# Side-chain edits in a minibinder against BirA

The target was the bifunctional ligase/repressor BirA from a Bacteroidales bacterium, possibly a single domain of it. Proteins of this family attach biotin to other proteins.

Target sequence: MIHYNIHWFESLHSTQDYLKNSFDDSLPKWTVFVAKEQIKGKGQGQNVWESEKDKNLTFSILLYPNFLQARDQFLITQILSLGIYDFLSHYLSNVFIKWPNDIYVGKNKICGILVQNQIIGMEYSTAFCGIGLNVNQTEFSFAPNPTSLKLELDRSFDLDILLEEVLDCIRIRYEQLENNLIADYKKEYMEKLLFYKVWSKYLYCDNEIMEAKIKDVDNFGRLILENRGGKEIIADLKQLKFLF

Starting binder, 68 residues: MSEFELFKKELLKLAKKYIELKDDDDDDDLSKMQALLDEKAGDSPFYFVVDDASYNDDGELVVWIRFI

Predicted structure:
């Protein structure tokens, strides 16, 4: 059975931009655009993804999450994170989700996720799920805390094979969500978060270093922390920087 | 008002503002537009970014958004 509509490209500006520009509603769900090289690998906004040609998996997945309401879109980030976590756990120990949308091995970043959503007539229509996964790259120019499968395991991997494996893991999580078979994605997500229930230091609002424990995440993806005084702090990505 | 209705109102407000600023046809408007949208998102109980907005041929509002 063919589950995915995969298209490989030698070089793209970005798989997210290409998918957005080529999209029409006749494209099936699980269309996957994979670039061997992204000339300007970025998410929306200011984020930049460093990837050496032919070394990594940089791809975008087209999904139609119309069974969700637009306000529930953080569930898509959660199931993507959990699917990638599941995939990496076949190969590695010490895998964590770093809130809100990164995957770490220890304190080093191996994967980044960027979801762009289309709302039509106030309804959740499409999700363009951008994923950068470090596989065979070992030298990085500007990524601050990078790692890769090759750095962790000291061998090279076949990108075609790994793509199918990571897609299978994501699909299992997405289909569970679509079928409403497992309701507690937040519990699983929280249990896999880097620094969950651990005292750590954070820069809050670019001004104050605070010591806190991660306590929860809300339905909109904001992080809920508790400081030493027992005060609850709710932070979005603009307000909070990890200090490790 | 429900959390969902509040989300819809805020999304509609920001998307229409985006379209008004874009239709002004000024080369500097994109930078101003992003700064204005970021400011208004900061006033909302819902944090999201509008990346694009337009009306399609059927008159429906089409919005590209990200939560972070």
């Amino acid at each position: 059975m063919i589950h995915y509509n995969i298209h490989w490209f030698e070089s793209l500006h970005s798989t997210q931009d290409y998918l957005k520009n080529s999209f029409d509603d006749s494209l099936p769900k699980w269309t996957v655009f994979v670039a061997k090289e992204q000339i300007k690998g970025k998410g929306q906004g200011q984020n930049v993804w460093e990837s050496e040609k032919d070394k990594n998996l940089t791809f975008s997945i087209l999904l139609y999450p119309n069974f969700l309401q637009a306000r529930d879109q953080f569930l898509i980030t959660q199931i993507l994170s959990l699917g990638i976590y599941d995939f990496l756990s076949h190969y590695l120990s010490n895998v964590f989700i770093k809130w809100p949308n990164d995957i770490y091995v220890g304190k080093n970043k191996i994967c980044g996720i960027l979801v762009q959503n289309q709302i039509i007539g106030m309804e959740y229509s499409t999700a363009f799920c951008g994923i950068g996964l470090n596989v065979n790259q070992t030298e990085f120019s500007f990524a601050p805390n990078p790692t890769s499968l090759k750095l962790e395991l000291d061998r090279s991997f076949d990108l075609d094979i790994l793509l199918e494996e990571v897609l299978d893991c994501i699909r299992i999580r997405y289909e569970q969500l679509e079928n409403n078979l497992i309701a507690d994605y937040k519990k699983e997500y929280m249990e896999k978060l880097l620094f969950y229930k651990v005292w750590s230091k954070y820069l809050y609002c670019d001004n104050e270093i605070m010591e806190a424990k991660i306590k929860d995440v809300d339905n909109f993806g904001r992080l809920i922390l508790e400081n030493r005084g027992g005060k609850e702090i709710i932070a979005d990505l603009k307000q909070l920087k990890f200090l490790f | 008002m429900s959390e969902f209705e509040l989300f819809k109102k805020e999304l509609l407000k920001l998307a229409k503002k985006y379209i008004e600023l874009k239709d002004d046809d000024d080369d500097d408007d994109l930078s101003k537009m992003q700064a204005l949208l970021d400011e208004k998102a900061g006033d909302s109980p819902f944090y999201f970014v509008v990346d694009d907005a337009s009306y399609n041929d059927d008159g429906e509002l089409v919005v590209w958004i990200r939560f972070i």

The site centered on a target strand running from Gln116 to Ile120, which paired with the binder's second strand. The binder's first helix lay against target Gln69, Ala70, Arg71 and Met122, and a binder loop reached target Phe220 and Asp236.

All structures and effects described here were computed, and none was confirmed by experiment. Each mutant was compared with its parent, the best design up to that point.

## Mutant 1: leucine in place of Tyr47

Binder Tyr47 sat in a loop and rested against target Asp236. With leucine there, the design was a far better predicted binder and became the parent. Leu47 kept that contact and also met target Gly221 and Arg222. The smaller, branched side chain probably fitted this surface more closely than the ring had.

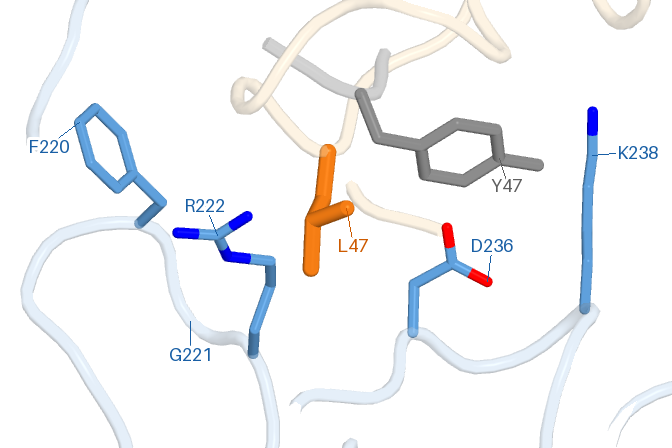
Leucine (orange) in place of Tyr47 (gray), with target residues in blue, including Gly221, Arg222 and Asp236. Each close-up shows one of several predicted models, with close polar atoms joined by dashes; the description keeps to bonds found in a majority of the models.

## Mutant 2: phenylalanine in place of Leu11

Leu11, in the binder's first helix, lay against target Ile119 and Met122. Phenylalanine gave a far poorer predicted binder, and leucine stayed. The complex could not be modelled reliably, so no new contacts could explain the loss.

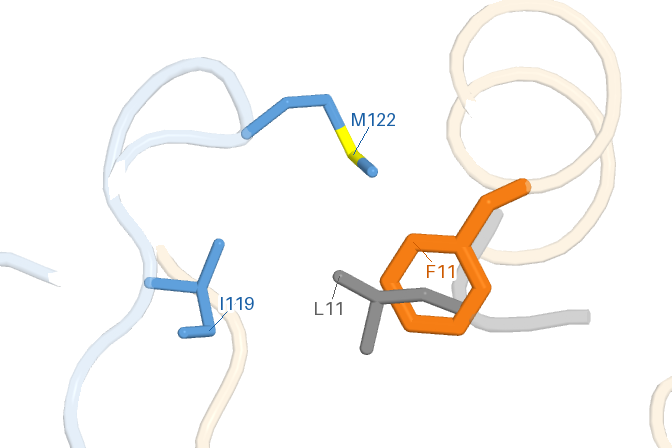
Phenylalanine in place of Leu11, with target Ile119 and Met122.

## Mutant 3: glutamate in place of Phe4

In the parent, Phe4 of the same helix leaned on target Arg71. The glutamate mutant was a better predicted binder and was carried forward. Glu4 touched both Gln69 and Arg71, while binder Lys8 gained a salt bridge to target Glu123. An acid is a plausible neighbor for arginine, but these contacts did not establish the cause of the gain.

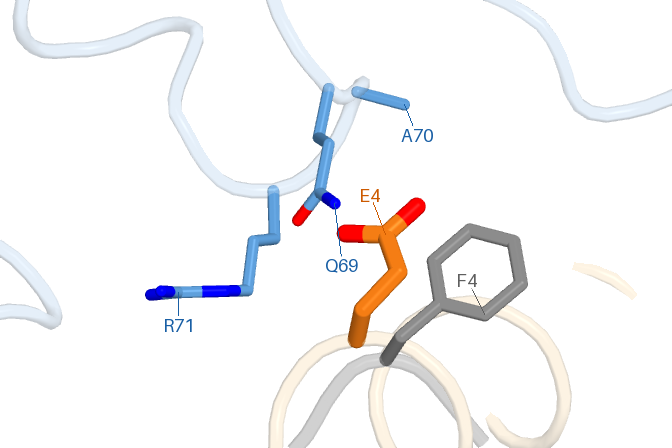
Glutamate in place of Phe4, with target Gln69, Ala70 and Arg71.

## Mutant 4: leucine in place of Ile68

The binder's last residue, Ile68, only grazed target Gln44, Leu237 and Lys238. Leucine left predicted binding about the same and was not kept. Its backbone hydrogen-bonded to Gln44, while a backbone hydrogen bond between binder Asp38 and target Lys238 disappeared, so the changes may have offset each other.

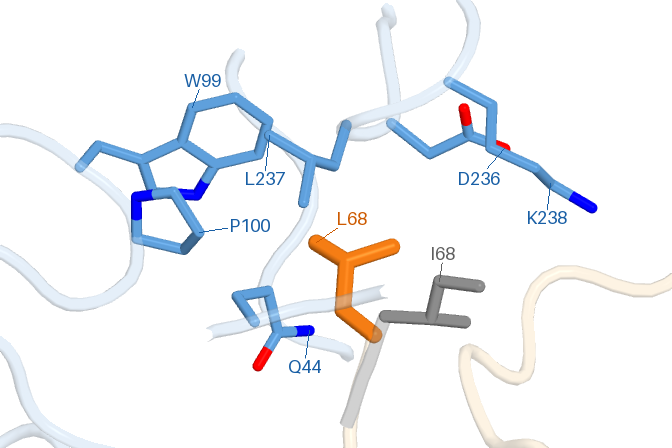
Leucine in place of Ile68, near target Gln44, Leu237 and Lys238.

## Mutant 5: valine in place of Phe7

Phe7, in the first helix, covered target Ala70 and Arg71. Shrinking it to valine produced a far poorer predicted binder, so the parent stood. Val7 still reached both residues, but binder Pro45, Leu47 and Ile65 lost contact with target Phe220, Gly221 and Gln73, respectively. The large ring may therefore have helped seat the whole binder.

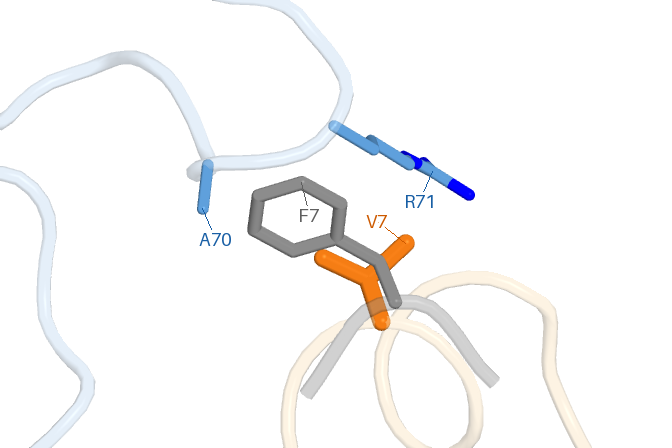
Valine in place of Phe7, with target Ala70 and Arg71.

## Mutant 6: lysine in place of Ile65

Ile65, in the binder's second strand, hydrogen-bonded through its backbone to target Asn117 and nestled against Gln73 and Ile119. The lysine mutant, a far poorer predicted binder, was discarded. Lys65 kept the strand pairing and hydrogen-bonded to Gln73, and new hydrogen bonds formed elsewhere, but the Lys8 salt bridge and some packing were lost. Placing a charge against nonpolar Ile119 probably cost more than the hydrogen bonds repaid.

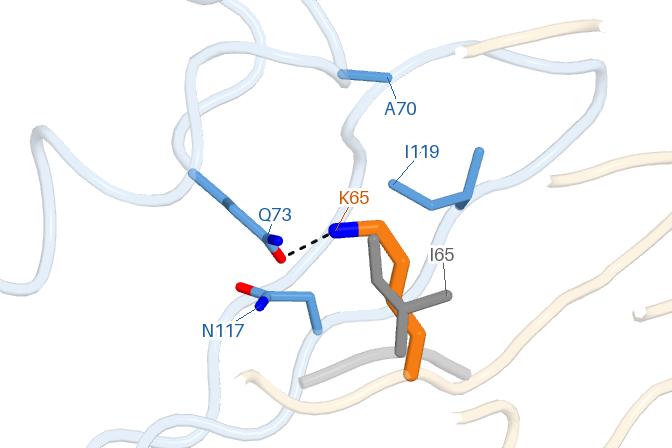
Lysine in place of Ile65, with target Gln73, Asn117 and Ile119.

## Mutant 7: tryptophan in place of Glu4

Binder Glu4 lay against target Gln69 and Arg71. Tryptophan made neither a better nor a poorer predicted binder, and glutamate remained. Trp4 also reached Ala70, and binder Leu12 met target Met122, while the Lys8 salt bridge vanished. Neither that bridge nor an acid at position 4 appeared essential.

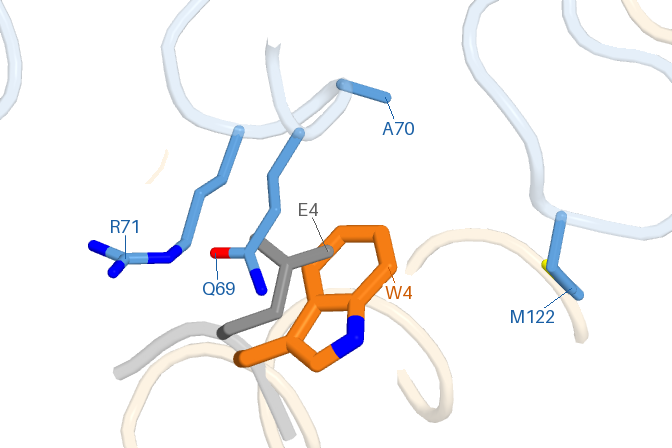
Tryptophan in place of Glu4, with target Gln69, Ala70, Arg71 and Met122.

## Mutant 8: threonine in place of Glu4

Here the glutamate beside target Gln69 and Arg71 gave way to a short polar residue. Predicted binding was essentially unchanged, and the parent was retained. Thr4 scarcely reached either residue, suggesting that close packing here contributed little.

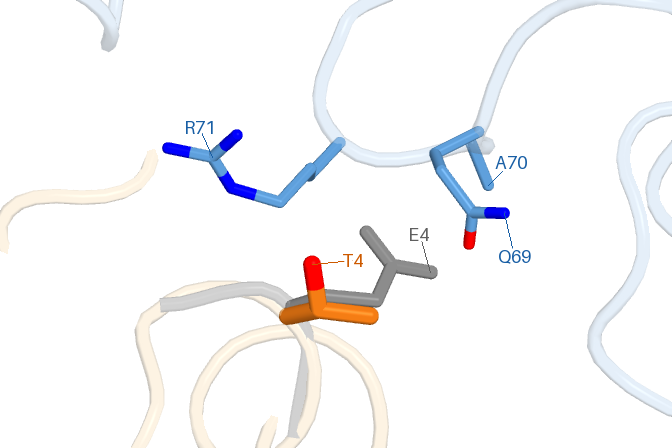
Threonine in place of Glu4, near target Gln69, Ala70 and Arg71.

## Mutant 9: serine in place of Val62

Val62, in the binder's second strand, contacted target Gln118 and Ile120. The serine mutant was a comparable predicted binder and was not adopted. Ser62 traded the packing for a hydrogen bond to Gln118, apparently an even exchange beside a polar partner.

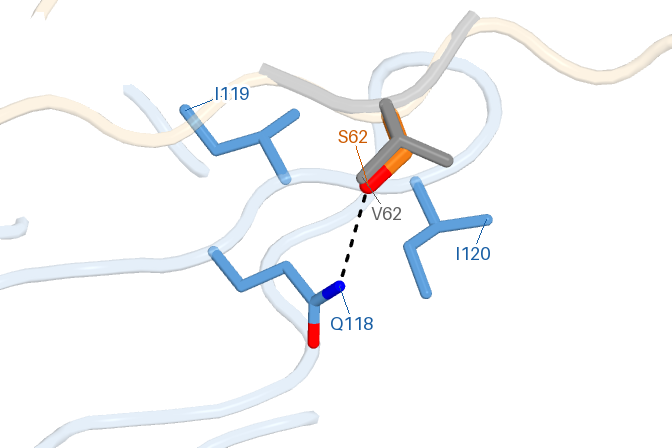
Serine in place of Val62, with target Gln118, Ile119 and Ile120.

## Mutant 10: isoleucine in place of Glu4

This edit put a branched, nonpolar residue where glutamate touched target Gln69 and Arg71. Predicted binding again held level, so Glu4 stayed. Ile4 packed against Gln69 alone. With such different side chains matching glutamate, the earlier gain seemed to come from removing phenylalanine, for reasons the contacts did not reveal.

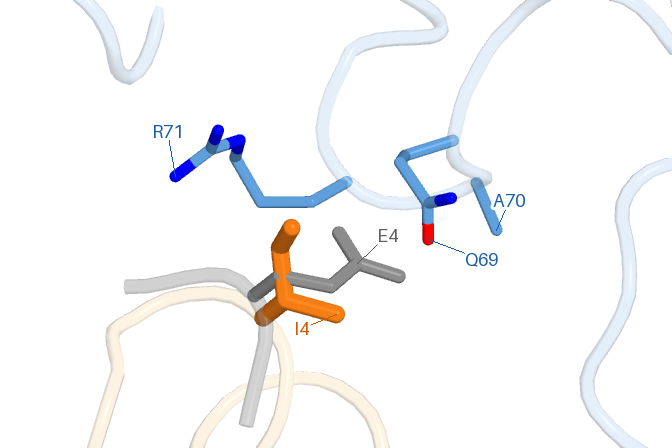
Isoleucine in place of Glu4, with target Gln69, Ala70 and Arg71.

## Mutant 11: leucine in place of Phe7 and Val63, arginine in place of Lys8, proline in place of Phe48

In the binder's first helix, Phe7 covered target Ala70 and Arg71, and Lys8 contacted Met122 and Glu123. In its strands, Phe48 brushed target Gln73, and Val63 paired with the backbone of Ile119. Together the edits made a far poorer predicted binder, and none was kept. No reliable bound structure emerged. Losing the Phe7 ring or disrupting a strand with proline could have been responsible, but neither edit was tested alone.

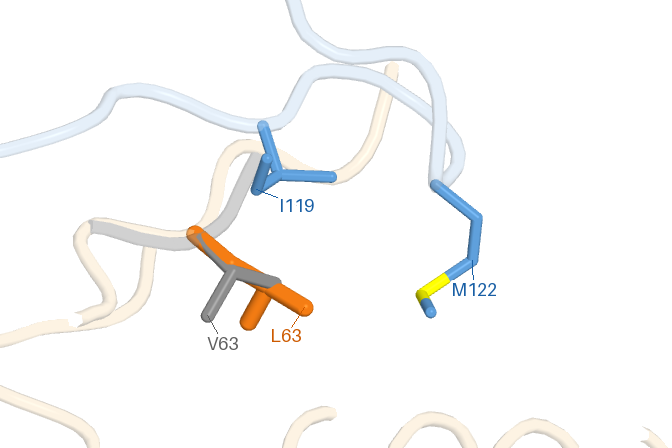
Leucine in place of Val63, with target Ile119 and Met122.

## Mutant 12: valine in place of Ile68

Binder Ile68 made only glancing contact with target Gln44, Leu237 and Lys238. Valine gave an equivalent predicted binder, leaving the parent in place. Val68 skimmed Gln44 and Leu237, consistent with a terminal side chain that bore little load.

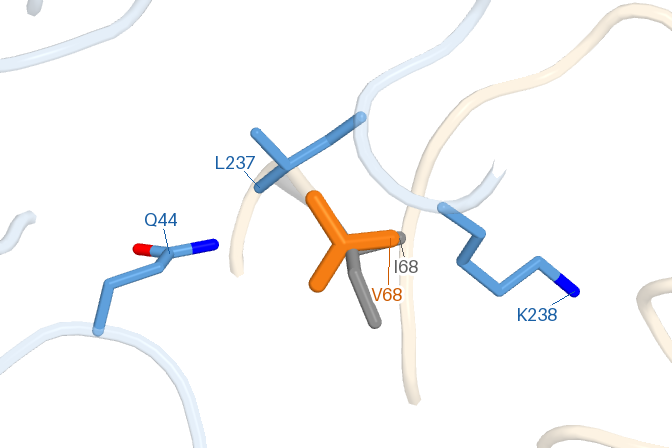
Valine in place of Ile68, near target Gln44, Leu237 and Lys238.

## Mutant 13: phenylalanine in place of Leu11

Binder Leu11 still lay against target Ile119 and Met122, but the parent now carried Glu4. This time phenylalanine left predicted binding about level, and it was not retained. Phe11 met the same partners, and binder Leu12 gained contact with Met122, while the Lys8 salt bridge was lost. The contrast with mutant 2 could reflect the change at position 4 or uncertainty in the prediction.

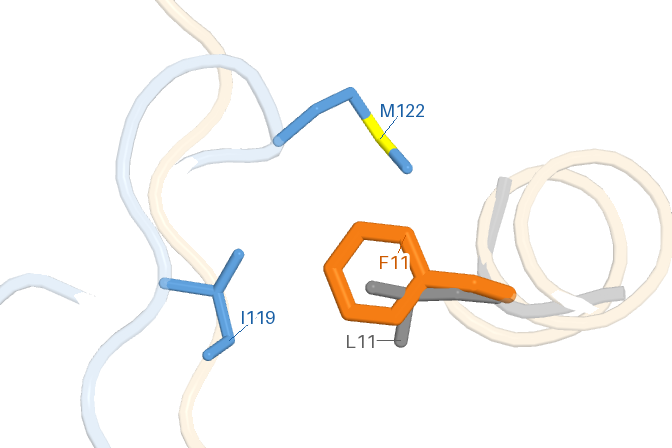
Phenylalanine in place of Leu11, beside target Ile119 and Met122.

## Mutant 14: isoleucine in place of Leu12, serine in place of Phe46, proline in place of Asp51, methionine in place of Phe67

Binder Leu12 and Asp51 lightly touched target Met122 and Gln116, respectively. Phe46, in a binder loop, rested on target Phe220. Phe67, in the second strand, lay against target Phe74, Pro100 and Gly221, with a backbone hydrogen bond to Gln44.

The combination was a similar predicted binder and was set aside. Ile12 remained marginal, Pro51 had no steady contact, and Ser46 made a backbone hydrogen bond to target Asp236. Met67 lost the Gln44 bond but kept the packing and added target Thr77. Binder Leu6 and Phe7 now reached Phe220, perhaps compensating for the missing Phe46 ring.

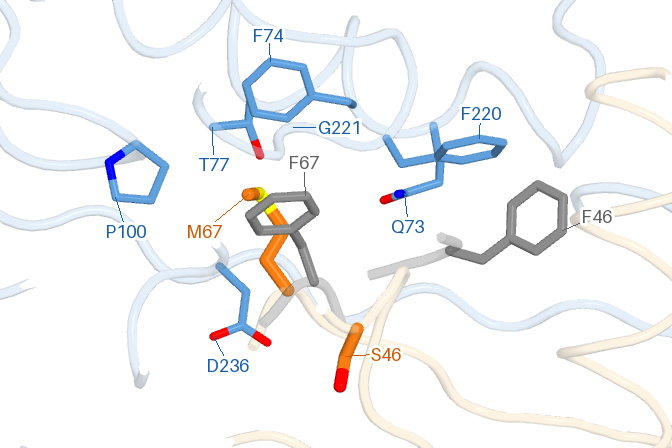
Methionine in place of Phe67 and serine in place of Phe46, with target residues including Phe74, Thr77, Pro100, Phe220 and Asp236.

## Mutant 15: alanine in place of Asp23, glutamate in place of Asp52 and Asp57, arginine in place of Ile68

Binder Asp23 (first helix), Asp52 (first strand) and Asp57 (a loop) had no steady target contact, and Ile68 grazed Gln44, Leu237 and Lys238. The mutant was a better predicted binder, and all four edits were kept. Glu52 formed a salt bridge with target Lys20, plausibly thanks to its longer reach. Ala23 and Glu57 still lacked steady contacts, while Arg68 sat near the like charge of target Lys238. The bridge was a likely contributor, but no edit was isolated.

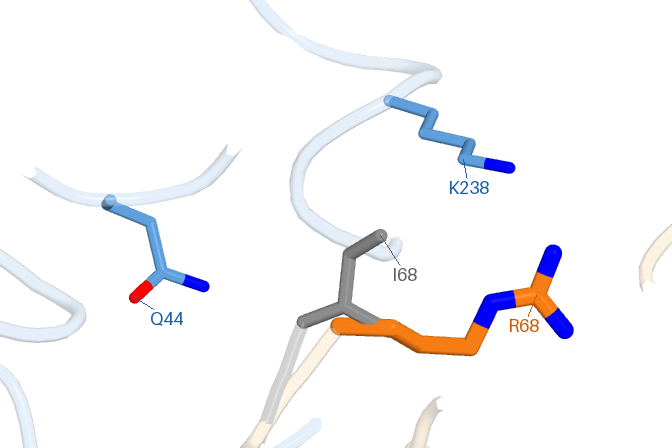
Arginine in place of Ile68, near target Gln44 and Lys238.

## The resulting design

Mutant 15 was the best design overall, a far better predicted binder than the start, with a confidently modelled interface. It carried the edits to Glu4, Ala23, Leu47, Glu52, Glu57 and Arg68.

Final sequence: MSEEELFKKELLKLAKKYIELKADDDDDDLSKMQALLDEKAGDSPFLFVVDEASYNEDGELVVWIRFR

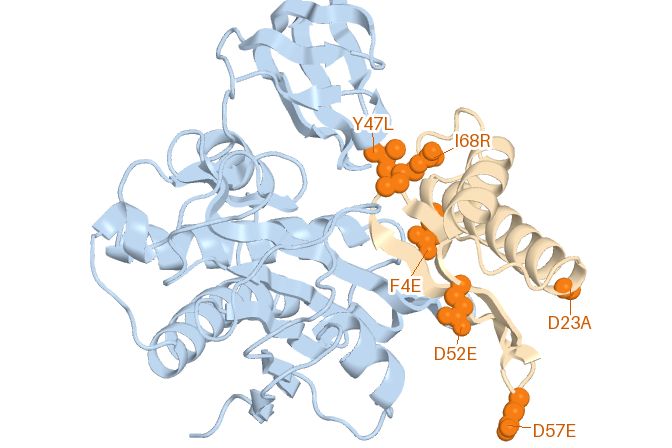
The final complex, with the target in pale blue, the binder in pale orange and the side chains that differ from the start as orange spheres.

## What the predictions favored

The modelled interface rested on backbone pairing of binder Leu61, Val63 and Ile65 with target Gly121, Ile119 and Asn117. Binder Trp64, never edited, spread across target Lys20, Gln116 to Gln118 and Phe128.

Around this strand, the predictions favored a large ring at binder position 7 over target Ala70 and Arg71, nonpolar isoleucine at 65 against Ile119, and leucine at 47 beside Arg222 and Asp236. Leucine was the safer choice at 11. Glutamate at 52, facing target Lys20, looked useful, and methionine at 67 seemed tolerable, though both were tested only in combination. Binder positions 4, 62 and 68 accepted varied side chains.

The choices to avoid were valine at 7, lysine at 65, tyrosine at 47 and phenylalanine at 4, especially alongside phenylalanine at 11.